# Side-chain changes in a nanobody against an ArsD family protein

The nanobody covers a helical stretch and the neighbouring loops of its target, a bacterial protein of the ArsD arsenic metallochaperone family. This surface mixes nonpolar side chains with amides and a few charges. All structures and outcomes here are computed predictions, with nothing measured in a laboratory.

Target sequence: MSEQKTAKIFTMEKQFPCGEQSTCCGSIGQDEQEVSSLKKAIEDLGLEVQVYDIQKMNNPQDNPQVFKLLSSFGNKIVPVITIDDEVACMGQSATADVVSAIKSKL

Starting nanobody: QVQLVESGGGMVQPGGSLRLSCAASGFTFDIIFMSWVRRAPGKGPEWVSTIWDVDGLTSYADSVKGRFTISRDNAKNTLYLQMNSLKPEDTALYYCTANVLVDDGGEDEILTYWGQGTQVTVSS

Predicted starting complex, target first:
């Protein structure tokens, strides 16, 4: 009604730290399709969605809790999702798992 | 006491190379990531590249991918930017930045430190 919540998606371009040939560690980050799907799914819950690339941000001071988690656990925890600036989930690559976690916070 | 000091700028012909350095000193809090940012004449700041302290991951602006390489020597506490295949469009004042998490028992906050910059001029 009058209180639309804002979701922020903190992500980065997909990378393969061990190389594509390795089976020891997968990818970090999300490609454009994964981000678009995630954004769409969260918008369908009625939330406003903003997407941020953590490696290109000029103003990390606006999101200190997110960057504290990144500094502690590394970039592998993307996507980090906040709802009204509170962390709702992190490290979930499947859209359905993210949606499920967000619904529990609404 | 916190200082970021850039060096290595200069004049170079198109197609040339330069390596920028940024010596970091006086930091008492953990650096989360360091970046290079440039400011061309008559333009606002443009992000160039970032390197993360915790995992060493790097990223680049599309305009410099494949030509520039960011790196850090933690033993020397020095950030580098190797610039190859330079173009006139790369002419700018290049700044080193460091983003730190302040964890002194109060509320968490992020502070960004800037160097004074080093000039890179690419002209034919």
């Amino acid at each position: 009604m009058s209180e639309q919540k804002t979701a922020k998606i903190f992500t980065m371009e997909k990378q393969f730290p061990c190389g594509e040939q390795s089976t020891c560690c997968g990818s970090i980050g999300q490609d454009e399709q994964e981000v678009s799907s995630l954004k769409k799914a969260i918008e369908d819950l009625g939330l406003e969605v903003q997407v941020y690339d953590i490696q290109k941000m000029n103003n990390p001071q606006d999101n200190p809790q997110v960057f504290k988690l990144l500094s502690s656990f590394g970039n592998k925890i993307v996507p980090v999702i906040t709802i009204d600036d509170e962390v709702a989930c992190m490290g979930q690559s499947a859209t359905a798992d993210v949606v499920s976690a967000i619904k529990s916070k609404l | 006491q916190v200082q970021l000091v850039e060096s290595g700028g200069g004049m170079v012909q198109p197609g040339g190379s330069l390596r920028l350095s940024c010596a970091a000193s006086g930091f008492t809090f953990d650096i989360i990531f360091m970046s290079w940012v440039r400011r061309a004449p008559g333009k606002g700041p443009e992000w160039v590249s970032t390197i993360w302290d915790v995992d060493g991951l790097t990223s680049y602006a599309d305009s410099v991918k494949g030509r520039f390489t960011i790196s850090r020597d933690n033993a020397k506490n020095t950030l580098y930017l190797q610039m190859n295949s330079l173009k006139p469009e790369d002419t700018a004042l290049y700044y080193c930045t460091a983003n730190v998490l302040v964890d002194d028992g109060g509320e968490d906050e992020i502070l960004t430190y800037w160097g004074q910059g080093t000039q890179v001029t690419v002209s034919s």

Numbering runs sequentially along each chain and follows no antibody scheme. At the start, the binder's CDR1 meets target Pro60, Phe67 and Ser71, CDR2 gathers around target Gln55 and Asn75, and CDR3 lies along target Pro60 to Lys68. Each mutant is made from, and compared with, the best design so far, called the template.

(1) Ile110Ala ranks far lower than the template. In CDR3, Ile110 rests against target Pro60, Gln61 and Pro64, and the mutant cannot be placed reliably. In this template, a methyl group is probably too small to maintain that packing.

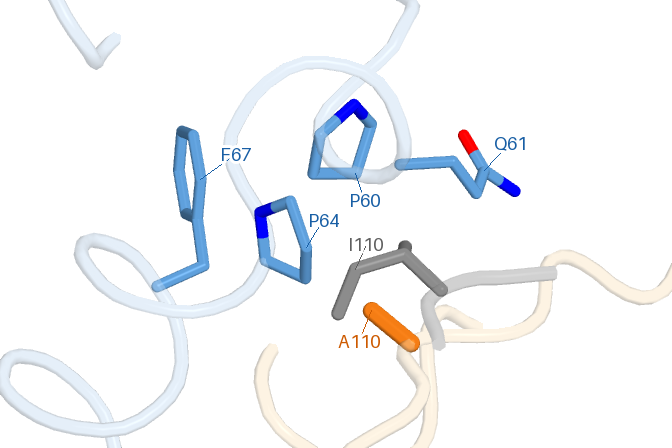
Ile110Ala near target Pro60, Gln61 and Pro64, with the old side chain gray, the new one orange and target residues blue. The close-ups each come from a single predicted structure, whose polar contacts are dashed; the description keeps to bonds found in a majority of the models.

(2) With Asp55Thr/Ser59Thr, predicted affinity is much lower. In CDR2, Asp55 hydrogen-bonds to the backbone and side chain of target Asn75, while Ser59 touches target Gln55. The mutant's placement is uncertain. Losing the carboxylate or adding a methyl group at position 59 could be responsible.

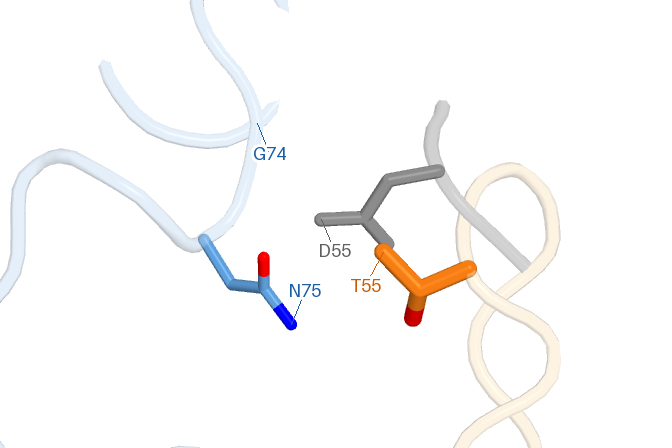
Asp55Thr beside target Gly74 and Asn75.

(3) Asp55Thr/Thr58His underperforms severely in silico. Binder Thr58 bonds to target Gln15 through its backbone, which histidine could in principle preserve, yet no dependable complex emerges. Asp55Thr, shared with the previous mutant, is the likelier cause, although it is not isolated.

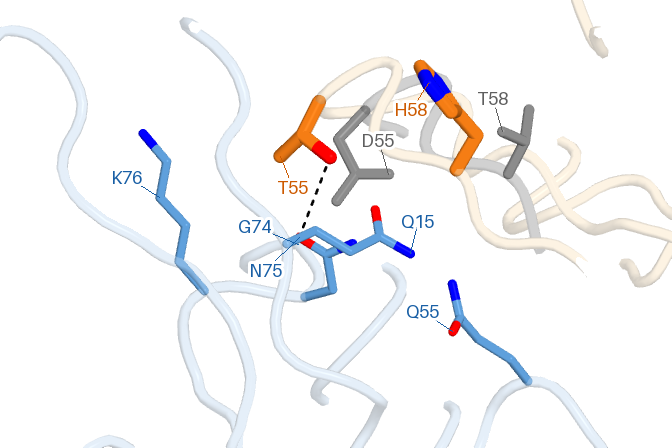
Asp55Thr/Thr58His with target Gln15, Gln55 and Asn75.

(4) Phe33Leu/Ile110Tyr makes the modelled interaction much weaker. Phe33 in CDR1 contacts target Pro60 and Phe67, and binder Ile110 shares that proline. The mutant has no well-defined pose. Removing one aromatic ring and adding another may spoil the fit around this patch.

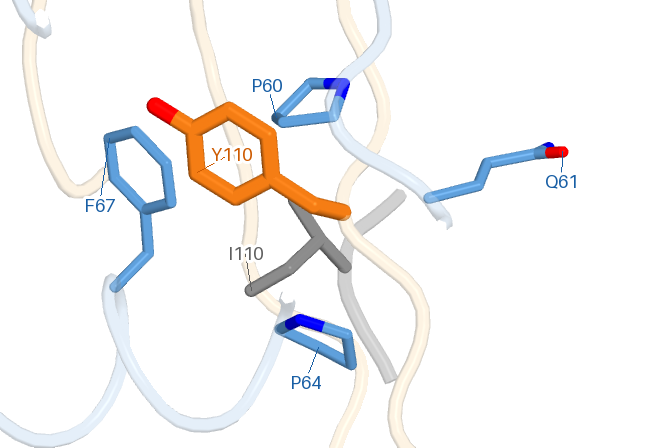
Ile110Tyr with target Pro60, Gln61, Pro64 and Phe67.

(5) Trp52His ranks far worse. The CDR2 tryptophan spans target Ile54, Phe67, Leu70 and Asn75, and without it the binder's position is uncertain. The smaller, more polar histidine presumably cannot cover this largely hydrophobic surface.

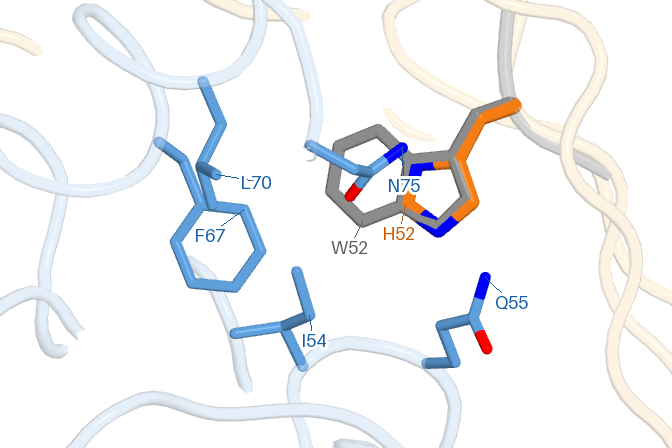
Trp52His laid onto the template's pose, with target Ile54, Phe67, Leu70 and Asn75.

(6) Asp30Arg/Leu57Phe ranks higher and becomes the template. In CDR1, Asp30 has no lasting contact, whereas arginine reaches target Ser71 with a hydrogen bond. In CDR2, Phe57 keeps leucine's contacts with target Met12, Ile28 and Asn75 and adds Gln15. Binder Trp52 and Ser59 also gain hydrogen bonds to target Gln55. Arginine's reach, the broader ring or both may contribute.

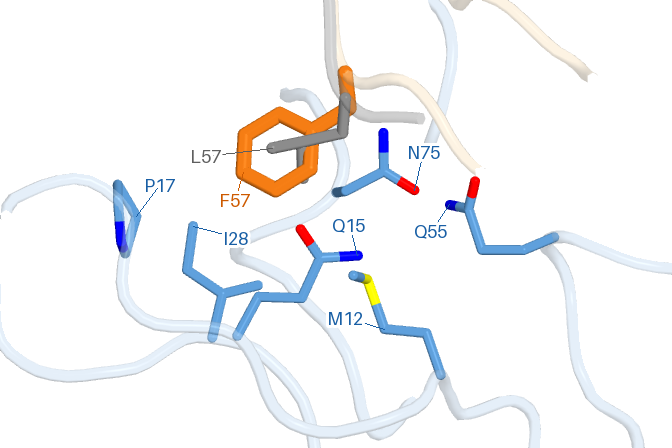
Leu57Phe among target Met12, Gln15, Ile28 and Asn75.

(7) Glu109Val/Thr112Lys outperforms the template in silico, and both CDR3 changes are kept. Binder position 109 goes from no stable contact to grazing target Gln61. Thr112 only brushes that glutamine, but lysine donates a hydrogen bond to the backbone of target Met57 and lies against Asn58 and Pro60. The pose shifts: binder Ile32 gains target Phe67 and Leu70, binder Phe33 trades target Pro60 for Gln55, and binder Trp52 leaves target Phe67. Lysine's length plausibly helps, though the two changes are not separated.

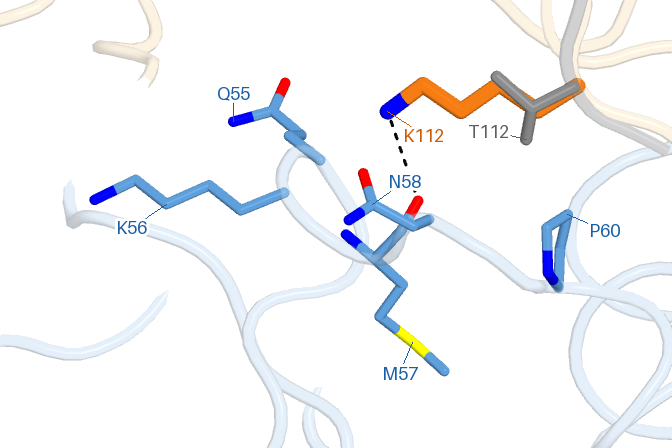
Thr112Lys near target Met57, Asn58 and Pro60, with the old binder laid onto the new pose.

(8) For Ile32Met/Trp52Gln, predicted affinity is far lower. Binder Ile32 sits on target Phe67, Leu70 and Ser71, while Trp52 covers target Ile54, Leu70, Gly74 and Asn75 and bonds to Gln55. No reliable pose remains. Loss of the indole may be enough, as in mutant 5, although the flexible methionine could add to the cost.

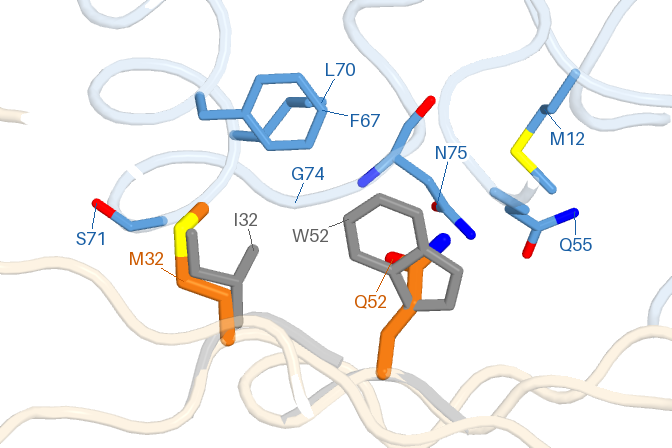
Ile32Met/Trp52Gln laid onto the template's pose, with target Gln55, Phe67, Leu70 and Asn75.

(9) Ile110Ala, made on the current template, ranks better and is carried forward. Isoleucine here contacts target Pro60, Pro64 and Phe67. Alanine gives up Pro64, keeps the other two and forms a main-chain hydrogen bond with the backbone of target Gln61. Binder Leu101 gains target Lys68 and Ser71, while binder Asp108 loses that lysine. The contrast with mutant 1 suggests that, after the intervening changes and the shift in pose, a small side chain lets CDR3 settle closer.

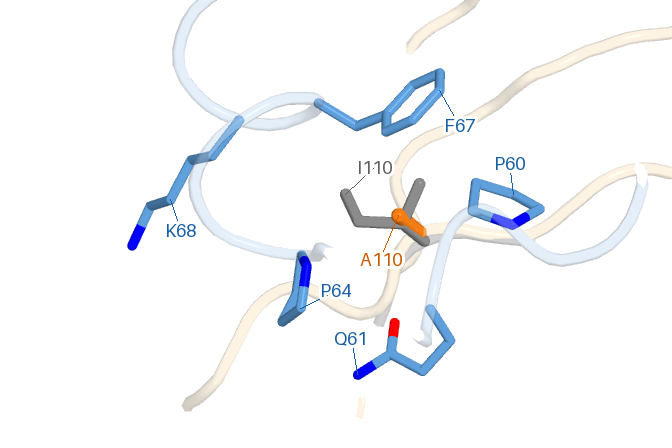
Ile110Ala with target Pro60, Gln61, Phe67 and Lys68.

(10) Val102Tyr/Leu111Tyr weakens the modelled interaction. Neither residue at CDR3 position 102 engages the target steadily. Leu111 skims target Pro60, whereas Tyr111 leans on target Gln61. Binder Asp108 regains target Lys68, and binder Leu101 loses target Ser71. These small exchanges do not clearly explain the decline.

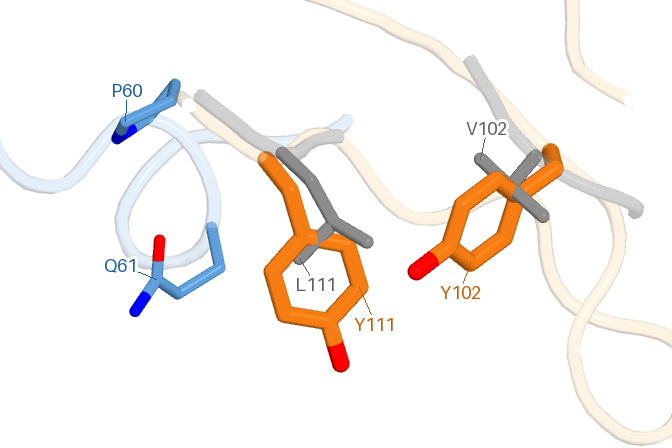
Val102Tyr/Leu111Tyr with target Pro60 and Gln61.

(11) Ala110Ser/Lys112Tyr ranks much lower. Both original residues touch target Pro60 and hold CDR3 to the target backbone, at Gln61 and Met57 respectively. The mutant cannot be positioned with confidence. A rigid tyrosine may fail to reproduce lysine's bond, and serine may suit the nonpolar patch less well than alanine.

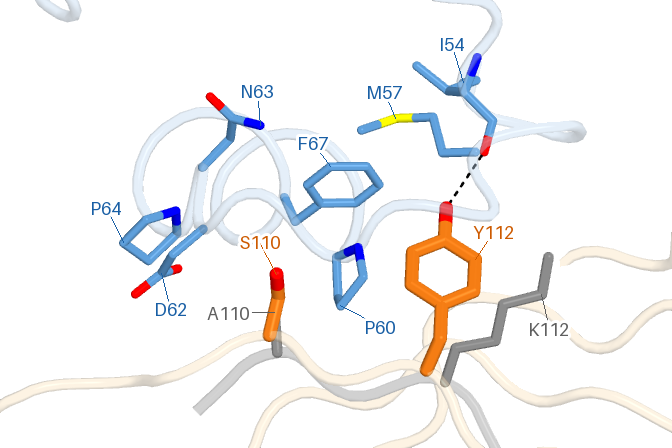
Ala110Ser/Lys112Tyr with target Met57, Pro60 and Phe67.

(12) Ile32Val/Trp52Ser greatly underperforms in silico. Both changes shrink binder side chains that meet at target Leu70, and no trustworthy pose results. Lost hydrophobic coverage is the likely reason, in line with the other Trp52 replacements.

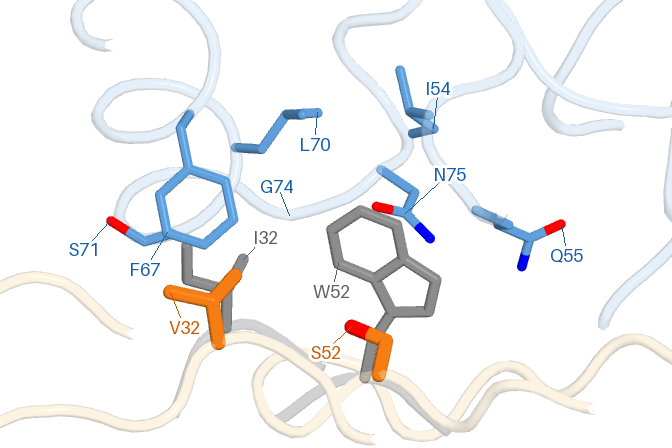
Ile32Val/Trp52Ser with target Ile54, Phe67, Leu70 and Asn75.

(13) Val102Tyr/Lys112Arg leaves predicted affinity about the same, so the template stands. Binder Tyr102 again finds no steady partner. Arg112 retains lysine's contacts with target Met57 and Pro60 and adds a bond to the backbone of target Gln55. Either long, cationic donor appears to suit these carbonyls.

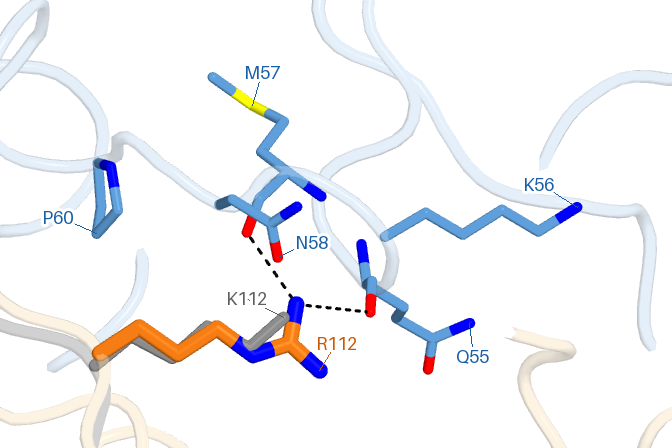
Lys112Arg with target Gln55, Met57 and Pro60.

(14) With Phe57Leu/Lys112Thr, the modelled interaction gets far weaker. Binder Leu57 keeps target Pro17 and Ile28 but lacks the ring's contacts with Gln15 and Asn75. Binder Thr112 still touches target Pro60 but loses the bond to Met57. Both reversions shorten the binder's reach, and either may account for the drop.

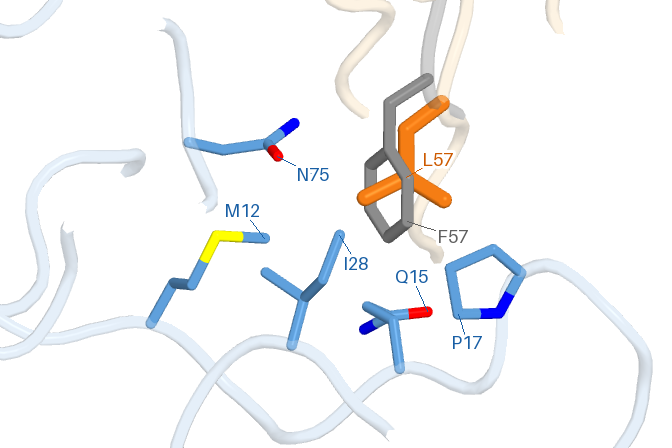
Phe57Leu among target Gln15, Pro17, Ile28 and Asn75.

(15) Trp52Ser/Lys112Tyr ranks far worse. It removes both the indole over target Ile54 and Leu70 and the amine bonded to target Met57, leaving the pose unresolved. Each change has already appeared in a poorly ranked pair, and their shares cannot be distinguished.

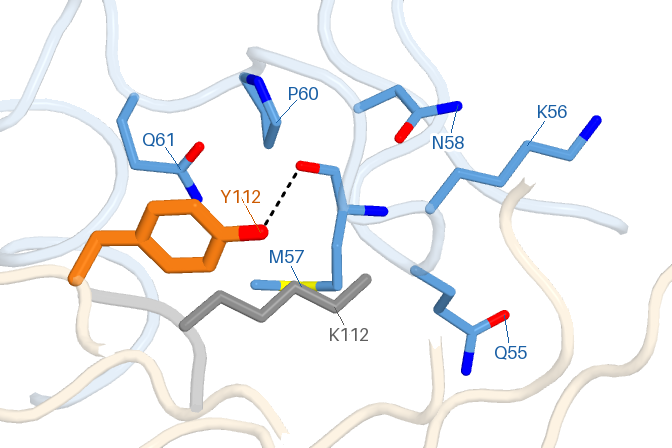
Lys112Tyr with target Met57, Asn58 and Pro60.

(16) Val54Gly/Leu111Asp ranks about level with the template and is not adopted. In CDR2, glycine gives up valine's contact with target Gly74, which binder Trp52 also loses. In CDR3, Asp111 only grazes target Pro60 and Gln61, much as leucine grazes Pro60. Both positions seem peripheral.

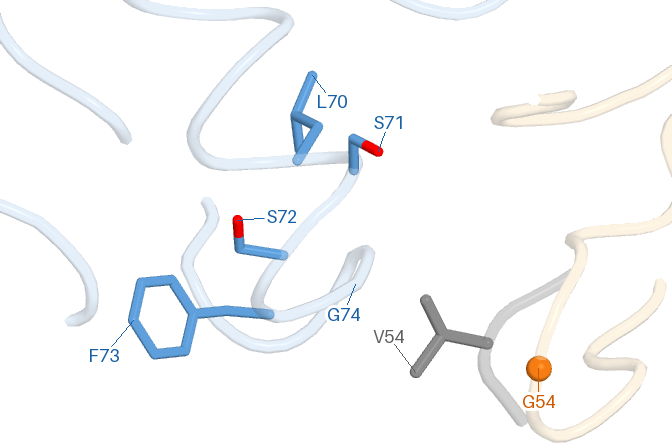
Val54Gly near target Ser71 and Gly74.

(17) Leu101Ile has little effect on predicted affinity, and the template is retained. The CDR3 leucine rests on target Lys68 and Ser71, whereas isoleucine makes only glancing contact with these and Phe67. Close packing here appears to matter little.

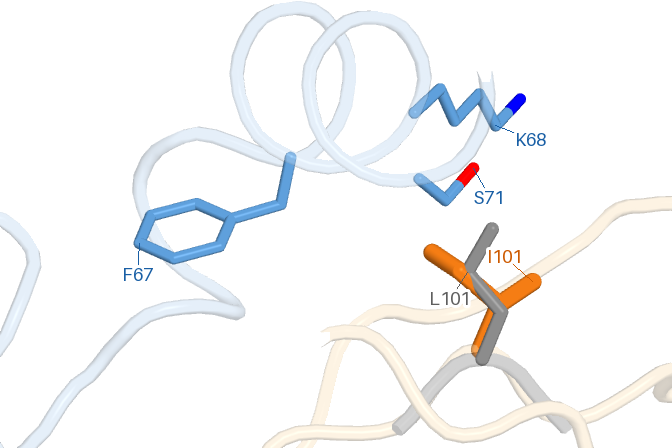
Leu101Ile with target Phe67, Lys68 and Ser71.

(18) Ile32Val/Phe33Tyr ranks much lower. Binder Val32 keeps isoleucine's partners, and Tyr33 keeps target Gln55 and Phe67 while adding packing and a backbone hydrogen bond at target Ile54. Binder Trp52 loses target Gly74 and binder Leu101 loses target Ser71, but each gains another contact. The contacts do not explain so large a fall, though burying a hydroxyl is one possible cost.

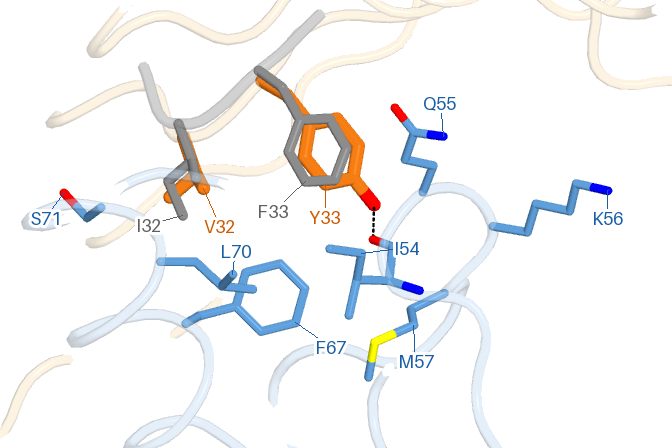
Ile32Val/Phe33Tyr with target Ile54, Gln55, Phe67 and Leu70.

The best design overall is mutant 9, which carries Asp30Arg/Leu57Phe/Glu109Val/Ile110Ala/Thr112Lys. It ranks far higher than the starting nanobody, and its interface is predicted with confidence.

Final sequence: QVQLVESGGGMVQPGGSLRLSCAASGFTFRIIFMSWVRRAPGKGPEWVSTIWDVDGFTSYADSVKGRFTISRDNAKNTLYLQMNSLKPEDTALYYCTANVLVDDGGEDVALKYWGQGTQVTVSS

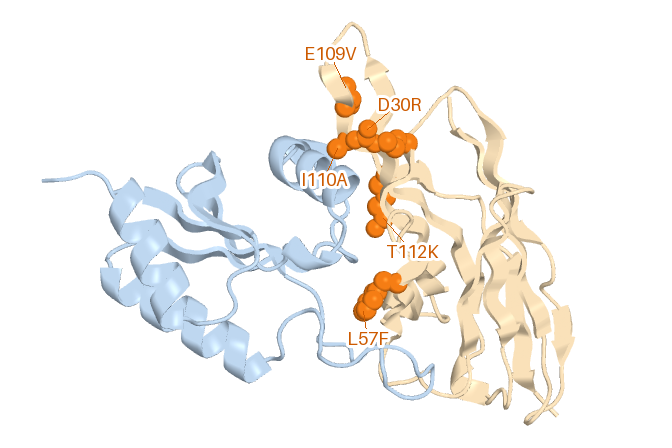
The final complex, with the target pale blue, the binder pale orange and side chains that differ from the start as orange spheres.

For this target, the predictions favor a hydrophobic centre made of binder Trp52, Ile32 and Phe33 over target Ile54, Phe67 and Leu70, with hydrogen bonds from binder Trp52 and Ser59 to target Gln55. Around it, they favor an aromatic ring at binder position 57, lysine or arginine at 112 to reach the target backbone at Met57, and possibly arginine at binder position 30, although these preferences all rest on paired changes. Alanine is preferred at binder position 110 only once the other retained changes are in place. Binder positions 54 and 101 appear more tolerant.

The predictions argue most clearly against a smaller, polar replacement for binder Trp52. With less certainty about the individual changes, they also disfavor altering the binder's Ile32 and Phe33 pair, tyrosine or threonine at 112 and, at least in the starting pose, threonine in place of Asp55.